The target is single-stranded DNA-binding protein from Parabacteroides merdae, possibly a single domain of it.

Target sequence: MSTIKGFVQNERIEIRENNGRSVCNFDICVSEGAQYKDTEGNYKPRTGWRALFVKVEMWGQKDKVQPMVEKLKKGSLVAVTGDLGMKSHEYNGQTYTNVSMMAYKVEPLVKG

Starting minibinder: MPEDQNFDGFSLEQLAVMLGMVEQLREIIRRHSNLTPEERRSLERHLNRIRRRIRRAMQRKQQ

Computed backbone of the complex, before any changes:
């Protein structure tokens, strides 16, 4: 199990019901910090800035999933703890591959 | 599917992409300032495990 931190990308996060369990799916952007502080104290874009999108899926009872989702919005900084993996999906006949997290804990963080 | 990280179901092309994404994520977390040393170490161990499983799956498909 591992923790990864990133910014929520979704404007809305829908909760789906399946056999008495709730599930939500959202994406986070994991980046290396897109700025540096120059010698004059000004923040500048970091050359070579990189980002990776991670697909998060969290299952649970509605009592746990819904309050967590209600705390999240686009731009929320979160810590996601769970099982890191890889996923593929198809869109318009094209196969796309992403890093994934099967989360059992999602915690909003104060950006700092 | 939480315990079902089976890479044998992917093509060699998909596995190669996944391997590249693992290395990209490793580079990002190496420079990521928001992780504690313990968090970074745990994530790197997890990435190493995924990399090994991907490489084993690629080897099996080349048989």
């Amino acid at each position: 199990m591992s923790t990864i931190k990133g910014f929520v990308q979704n404007e809305r996060i829908e909760i789906r019901e399946n056999n008495g369990r709730s599930v939500c799916n959202f994406d986070i952007c994991v980046s290396e910090g897109a700025q540096y502080k120059d010698t004059e104290g000004n923040y500048k874009p970091r050359t070579g800035w990189r980002a990776l999108f991670v697909k998060v899926e969290m299952w649970g009872q509605k009592d746990k999933v819904q309050p967590m989702v209600e705390k999240l919005k686009k731009g929320s900084l979160v810590a996601v703890t769970g099982d890191l993996g890889m996923k593929s999906h198809e869109y318009n006949g094209q196969t796309y591959t992403n890093v994934s997290m099967m989360a059992y804990k999602v915690e909003p963080l104060v950006k700092g | 599917m939480p315990e079902d990280q089976n890479f044998d179901g992917f093509s060699l092309e998909q596995l190669a992409v996944m391997l590249g994404m693992v290395e990209q994520l490793r580079e990002i977390i190496r420079r990521h300032s928001n992780l504690t040393p313990e968090e970074r170490r745990s994530l790197e161990r997890h990435l190493n495990r995924i990399r090994r499983r991907i490489r084993r799956a690629m080897q099996r498909k080349q048989q």

All structures and binding effects described here are predicted by computation, and none has been measured.

The first mutant carries Q5→K in a binder loop, M21→Q in helix 1, and E39→Y and L47→I in helix 2. The starting design, which is the current lead, has no reliable placement on the target, so the old residues have no assignable partners. The mutant underperforms in silico. Its placement is also uncertain, leaving no contacts to explain the decline.

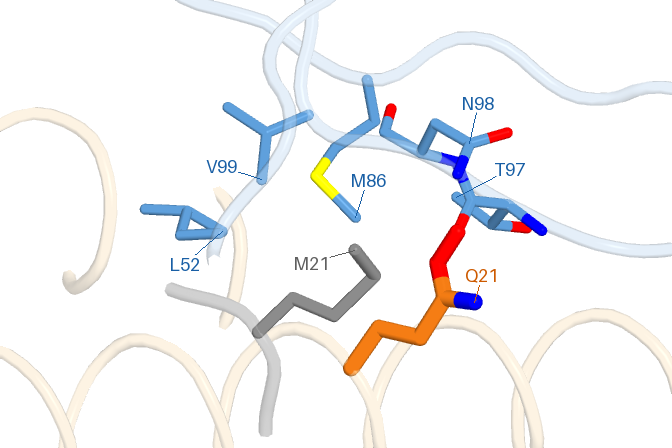
Binder M21→Q near target L52, M86, T97, N98 and V99, with the old side chain in gray, the new one in orange and target residues in blue. Dashes in these pictures mark polar contacts in a single prediction; some don't hold up in repeat predictions, and the text doesn't count them.

The next mutant combines P2→K near the binder's N-terminus, I28→Y and R31→Q in helix 1, and E39→Y in helix 2, again with no established contacts. It comes out behind in the prediction. The complex stays ill-defined, and no substitution can be singled out.

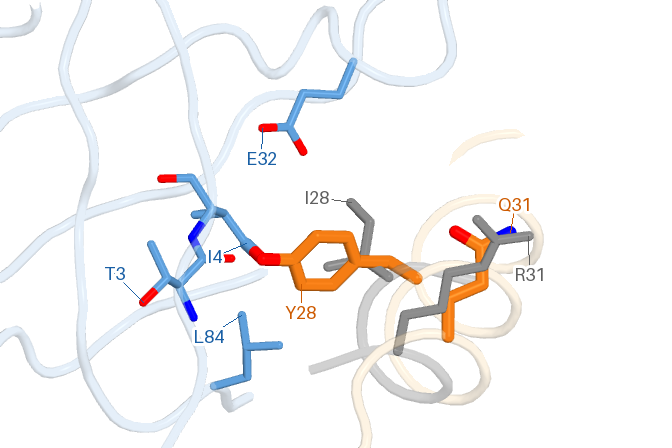
Binder I28→Y and R31→Q with target T3, I4, E32 and L84.

On its own, E39→F replaces an acidic helix 2 residue, whose partners are unknown, with an aromatic one. The result is a poorer predicted binder, still without a dependable position. All the mutants with a ring here have fallen behind, though only this one isolates the site.

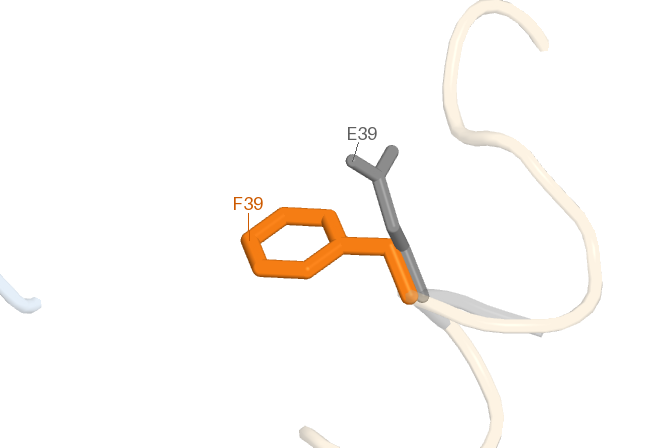
Binder E39→F, with no target residue near enough to draw.

H46→Y puts a larger ring at another helix 2 position with no assigned partner. This mutant underperforms in silico. The model cannot settle where it sits, so the cause is unclear.

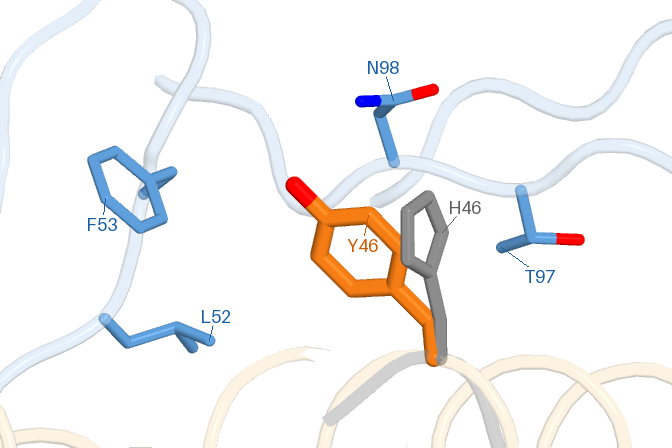
Binder H46→Y with target L52, F53, T97 and N98.

L43→Q swaps a helix 2 leucine, also without defined contacts, for a polar amide. The prediction puts it behind the current lead. Losing hydrophobic surface may matter, but there is no trustworthy interface to check this against.

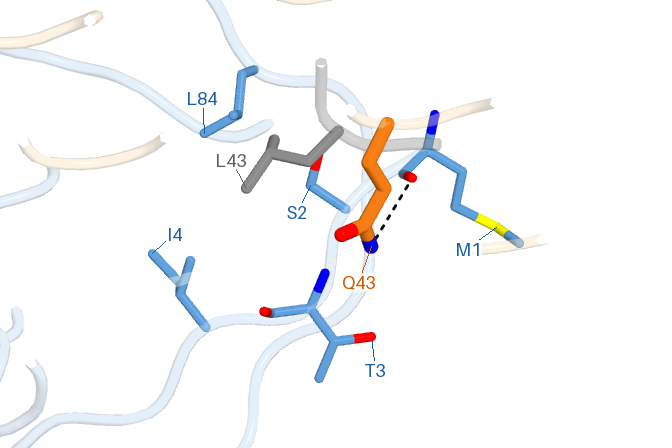
Binder L43→Q with target M1, S2, T3, I4 and L84.

Q14→N, V17→I, L25→V and I28→Q all alter binder helix 1, whose partners are undetermined. Together they give a poorer predicted binder. Its docking remains unresolved, and the individual effects cannot be separated.

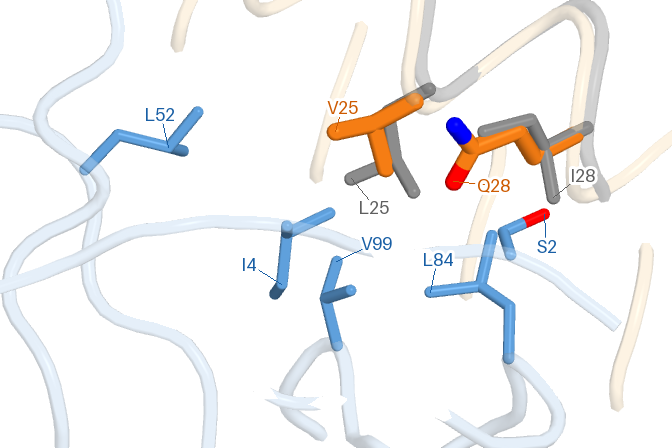
Binder I28→Q and L25→V with target S2, I4, L52, L84 and V99.

F10→Y adds a hydroxyl to a ring in the loop before helix 1, where the phenylalanine has no known contact. The mutant outperforms the starting design by a wide margin in silico and becomes the current lead. The binder now takes a defined position, with Y10 resting against target S88. A more polar ring may suit the neighborhood of that serine, but this contact hardly explains so large a gain.

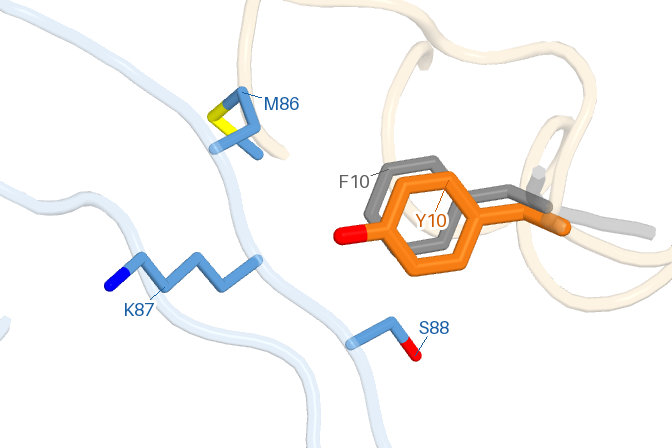
Binder F10→Y with target M86, K87 and S88.

With Y10 in place, the next mutant adds M1→Y, L25→Y, I28→L and L35→I. Binder M1 only grazes target D83 and Y104, while L35, in the loop between the helices, leans on target K5. In helix 1, L25 meets target L52 and V99, and I28 nestles among target V30, S31, R50, A51 and L52. The modelled interface deteriorates severely. The binder loses its defined position, perhaps because a bulky tyrosine and a differently branched leucine no longer fit around target L52, though neither is tested alone.

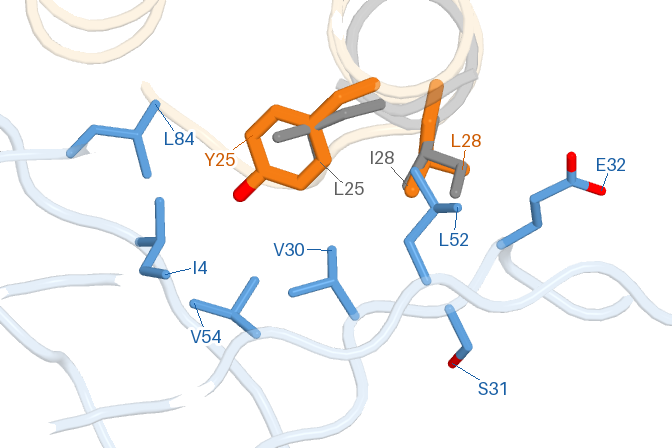
Binder I28→L and L25→Y with target I4, V30, L52, V54 and L84.

P2→L, Y10→M, H32→L and I50→V come next. Binder P2 has no lasting partner, Y10 touches target S88, and I50 in helix 2 touches target L84. H32, in the connecting loop, lies against target K5 and hydrogen-bonds to its backbone. The mutant comes out far behind in the prediction, with no reliable placement. Removing the helpful tyrosine is a plausible cause, as is the inability of leucine's side chain to form the histidine's hydrogen bond.

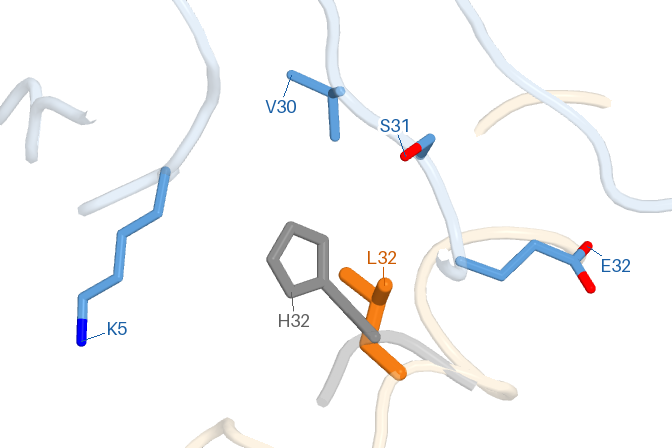
Binder H32→L with target K5, V30, S31 and E32.

Another mutant groups M18→I, E27→F, L35→F and L43→F. In helix 1, M18 lies along target strand residues M86, K87 and S88, and E27 brushes target R50. Binder L35 contacts target K5, and L43 covers target S2, T3 and I4. This is a much poorer predicted binder, and its docking becomes uncertain. Rigid rings and a β-branched isoleucine may fit badly where more adaptable side chains lay against the strands, but the responsible substitution is unknown.

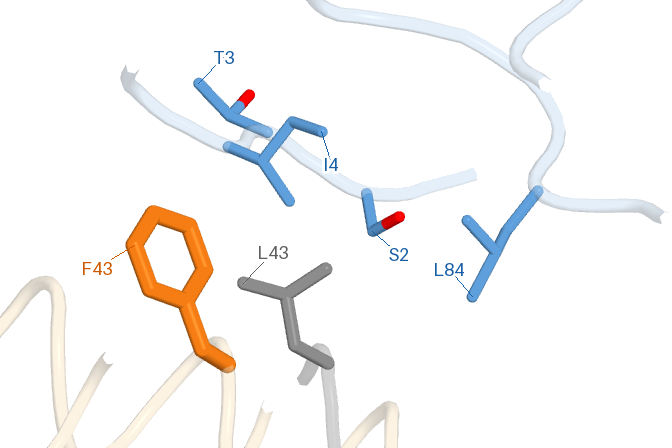
Binder L43→F with target S2, T3, I4 and L84.

M18→D and E27→L revisit the helix 1 positions facing target M86 to S88 and R50, joined by H46→F and I50→L in helix 2. Binder H46 hydrogen-bonds to target S2 and, like I50, touches target L84. The mutant underperforms heavily in silico. No dependable complex remains. Aspartate puts a charge where methionine offered nonpolar contact, and phenylalanine cannot keep the bond to target S2, so either could contribute.

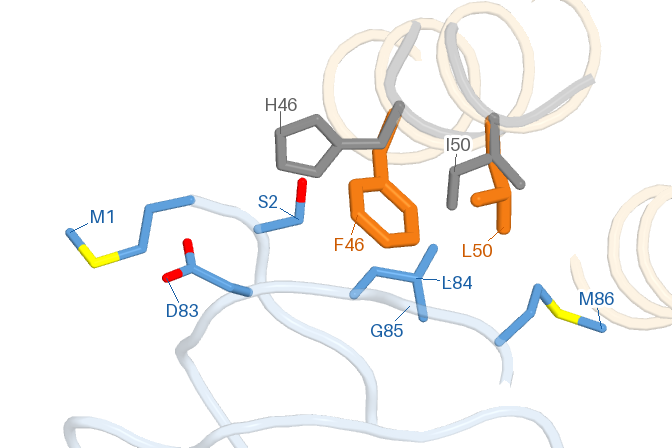
Binder H46→F and I50→L with target M1, S2, L84, G85 and M86.

N34→L changes a connecting-loop residue that hydrogen-bonds to target K5 through its own backbone. The modelled interface improves, and this mutant becomes the current lead. L34 keeps the hydrogen bond and also reaches target L77. Because the bond does not need the asparagine side chain, the position appears free to gain a hydrophobic contact.

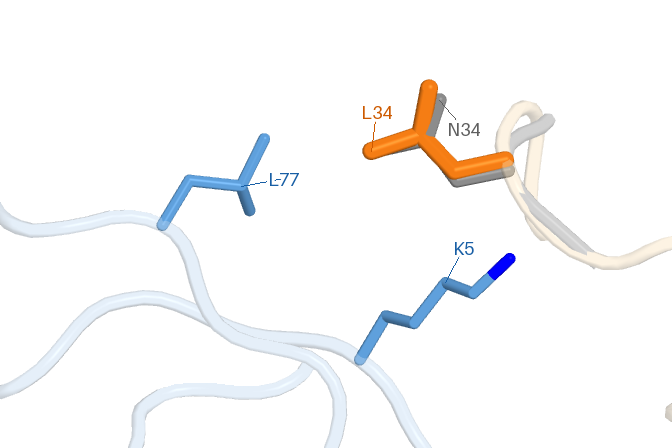
Binder N34→L with target K5 and L77.

P2→M places a long, flexible side chain near the binder's N-terminus, where proline has no persistent contact. The prediction is essentially unchanged, and the current lead keeps P2. The methionine does reach target D83 and M102, but contact from a probably mobile tail seems to add little.

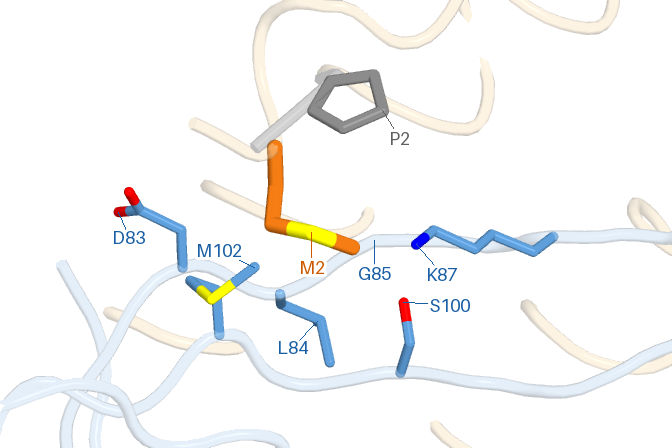
Binder P2→M with target D83, L84, G85, K87 and M102.

The next mutant brings together D4→V, Q24→R, S33→T and H46→N. Among the binder's loop residues, D4 has no regular partner and S33 skims target E32. Q24 in helix 1 just reaches target L52, while H46 bonds to target S2 and touches target L84. The mutant comes out ahead in the prediction, and all four substitutions pass into the current lead.

R24 now lies against target L52 and hydrogen-bonds to the backbone of target A51, a pairing that suits arginine's long stem and polar tip. N46 keeps the bond to target S2 but gives up target L84. T33 grazes target G33, and V4 finds no stable partner. R24 is a plausible contributor, though no mutant isolates it.

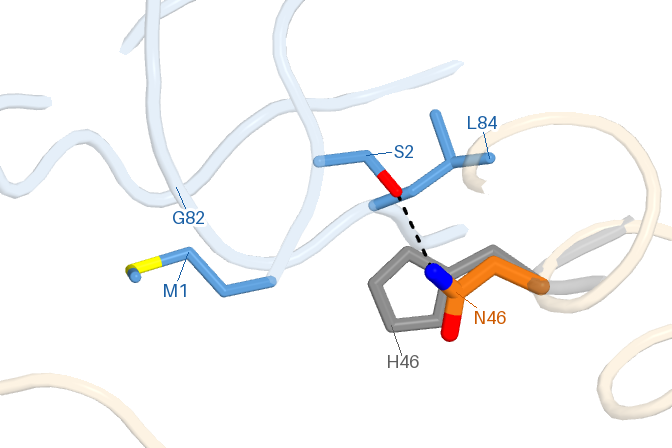
Binder H46→N with target M1, S2, G82 and L84.

M18→F, L25→N, H32→L and E39→D follow. Binder M18 lines target M86 to S88, L25 meets target L52 and V99, and H32 bonds to the backbone of target K5. E39 touches target T3 and forms a salt bridge with target K5. In silico, the mutant falls far below the current lead and can no longer be placed with confidence. Possible reasons include a polar asparagine in a hydrophobic patch and a weaker hold on target K5, since leucine lacks the hydrogen-bonding group and aspartate has less reach.

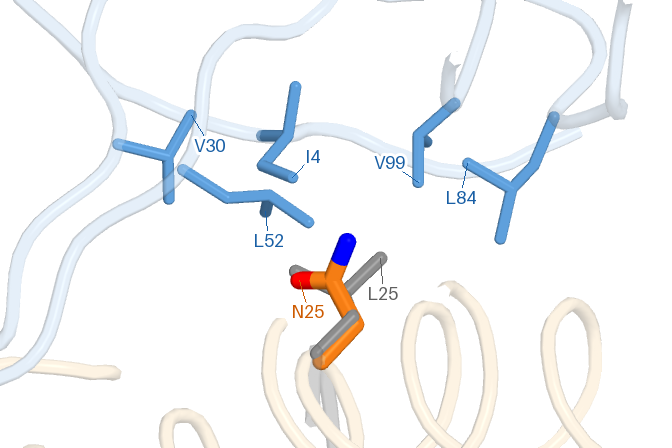
Binder L25→N with target I4, V30, L52, L84 and V99.

H32→Y enlarges the loop residue that sits against target K5 and bonds to its backbone. The mutant is a poorer predicted binder. Y32 retains both interactions and adds contact with target V30 and E32, yet binder I28 loses target S31 and binder R31 loses target E32. The larger ring seems to gain its contacts at its neighbors' expense.

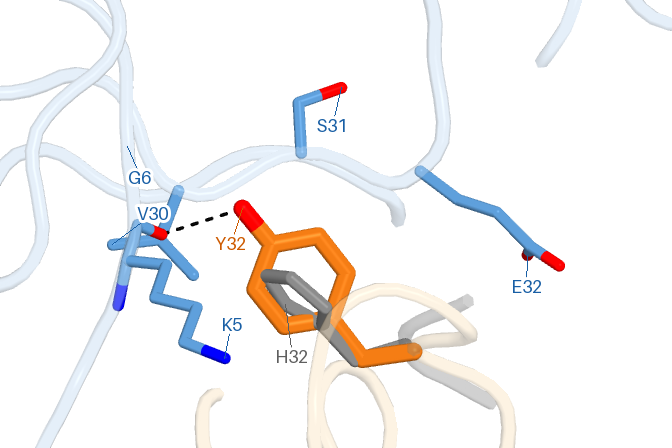
Binder H32→Y with target K5, G6, V30, S31 and E32.

L47→F introduces a ring where helix 2 rests on target L84. The modelled interface deteriorates sharply. F47 still touches target L84, and binder V22 and L25 gain target M86 and I4 respectively, but binder L43 loses target I4. The extra bulk may shift how the helices sit, although these modest rearrangements do not fully explain the size of the drop.

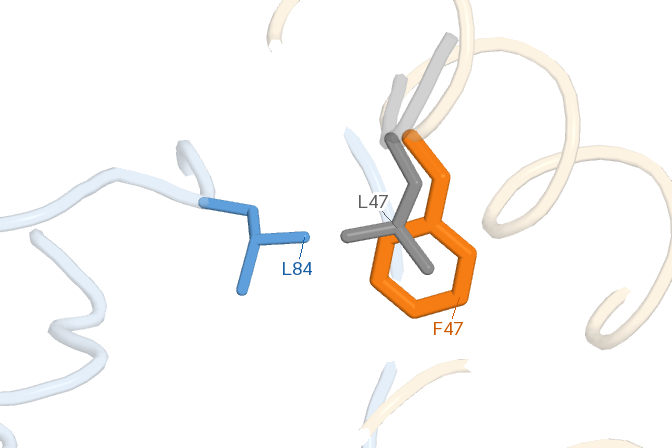
Binder L47→F with target L84.

M21→H changes a helix 1 residue lying against target M86, T97 and N98. The mutant is about level in the prediction, so the current lead keeps M21. H21 touches target M86, N98 and V99 and hydrogen-bonds to the backbone of target T97. Binder Q14 gains target T95 and binder L25 gains target I4, while binder M18 loses target K87 and binder R24 loses target L52. The gains and losses appear to cancel.

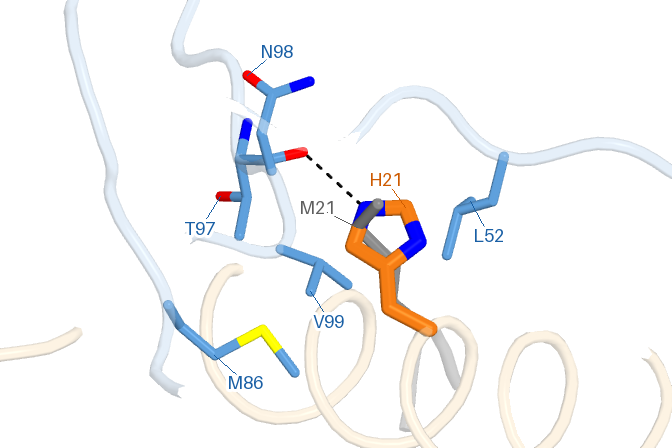
Binder M21→H with target L52, M86, T97, N98 and V99.

The best design overall carries D4→V, F10→Y, Q24→R, S33→T, N34→L and H46→N. It is a far better predicted binder than the start, with a confidently modelled interface.

Final sequence: MPEVQNFDGYSLEQLAVMLGMVERLREIIRRHTLLTPEERRSLERNLNRIRRRIRRAMQRKQQ

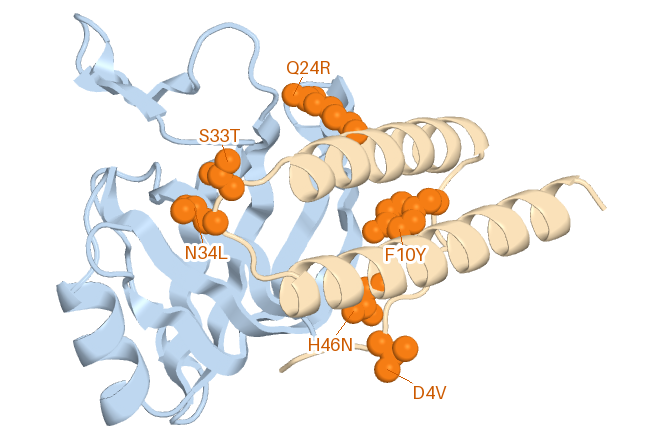
The final complex, with the target in pale blue, the binder in pale orange and side chains that differ from the start as orange spheres.

For this target, the predictions favor nonpolar side chains of moderate size laid across its strands. In the binder, M18 and M21 cover target M86 and nearby residues, L25 and I28 surround target L52, L43 covers target S2 to I4, and L47 and I50 meet target L84. Most of these were changed only in combination or before the binder had a defined position, so their individual requirements are inferred. The clearest single gains are tyrosine at binder position 10, beside target S88, and leucine at 34, beside target L77.

Polar groups complete the modelled interface. Binder H32, E39 and the backbone of L34 hold target K5, while binder S42 and N46 hydrogen-bond to target S2. Binder Q14 bonds to target S88, R24 bonds to the backbone of target A51, and E27 pairs with target R50.

The predictions argue against larger rings at binder positions 32 and 47, and against combinations that disturb the hydrophobic contacts or strip away hydrogen-bonding groups. Histidine at 21 and methionine at 2 are tolerated without benefit. A new contact appears most useful when it leaves the existing ones intact.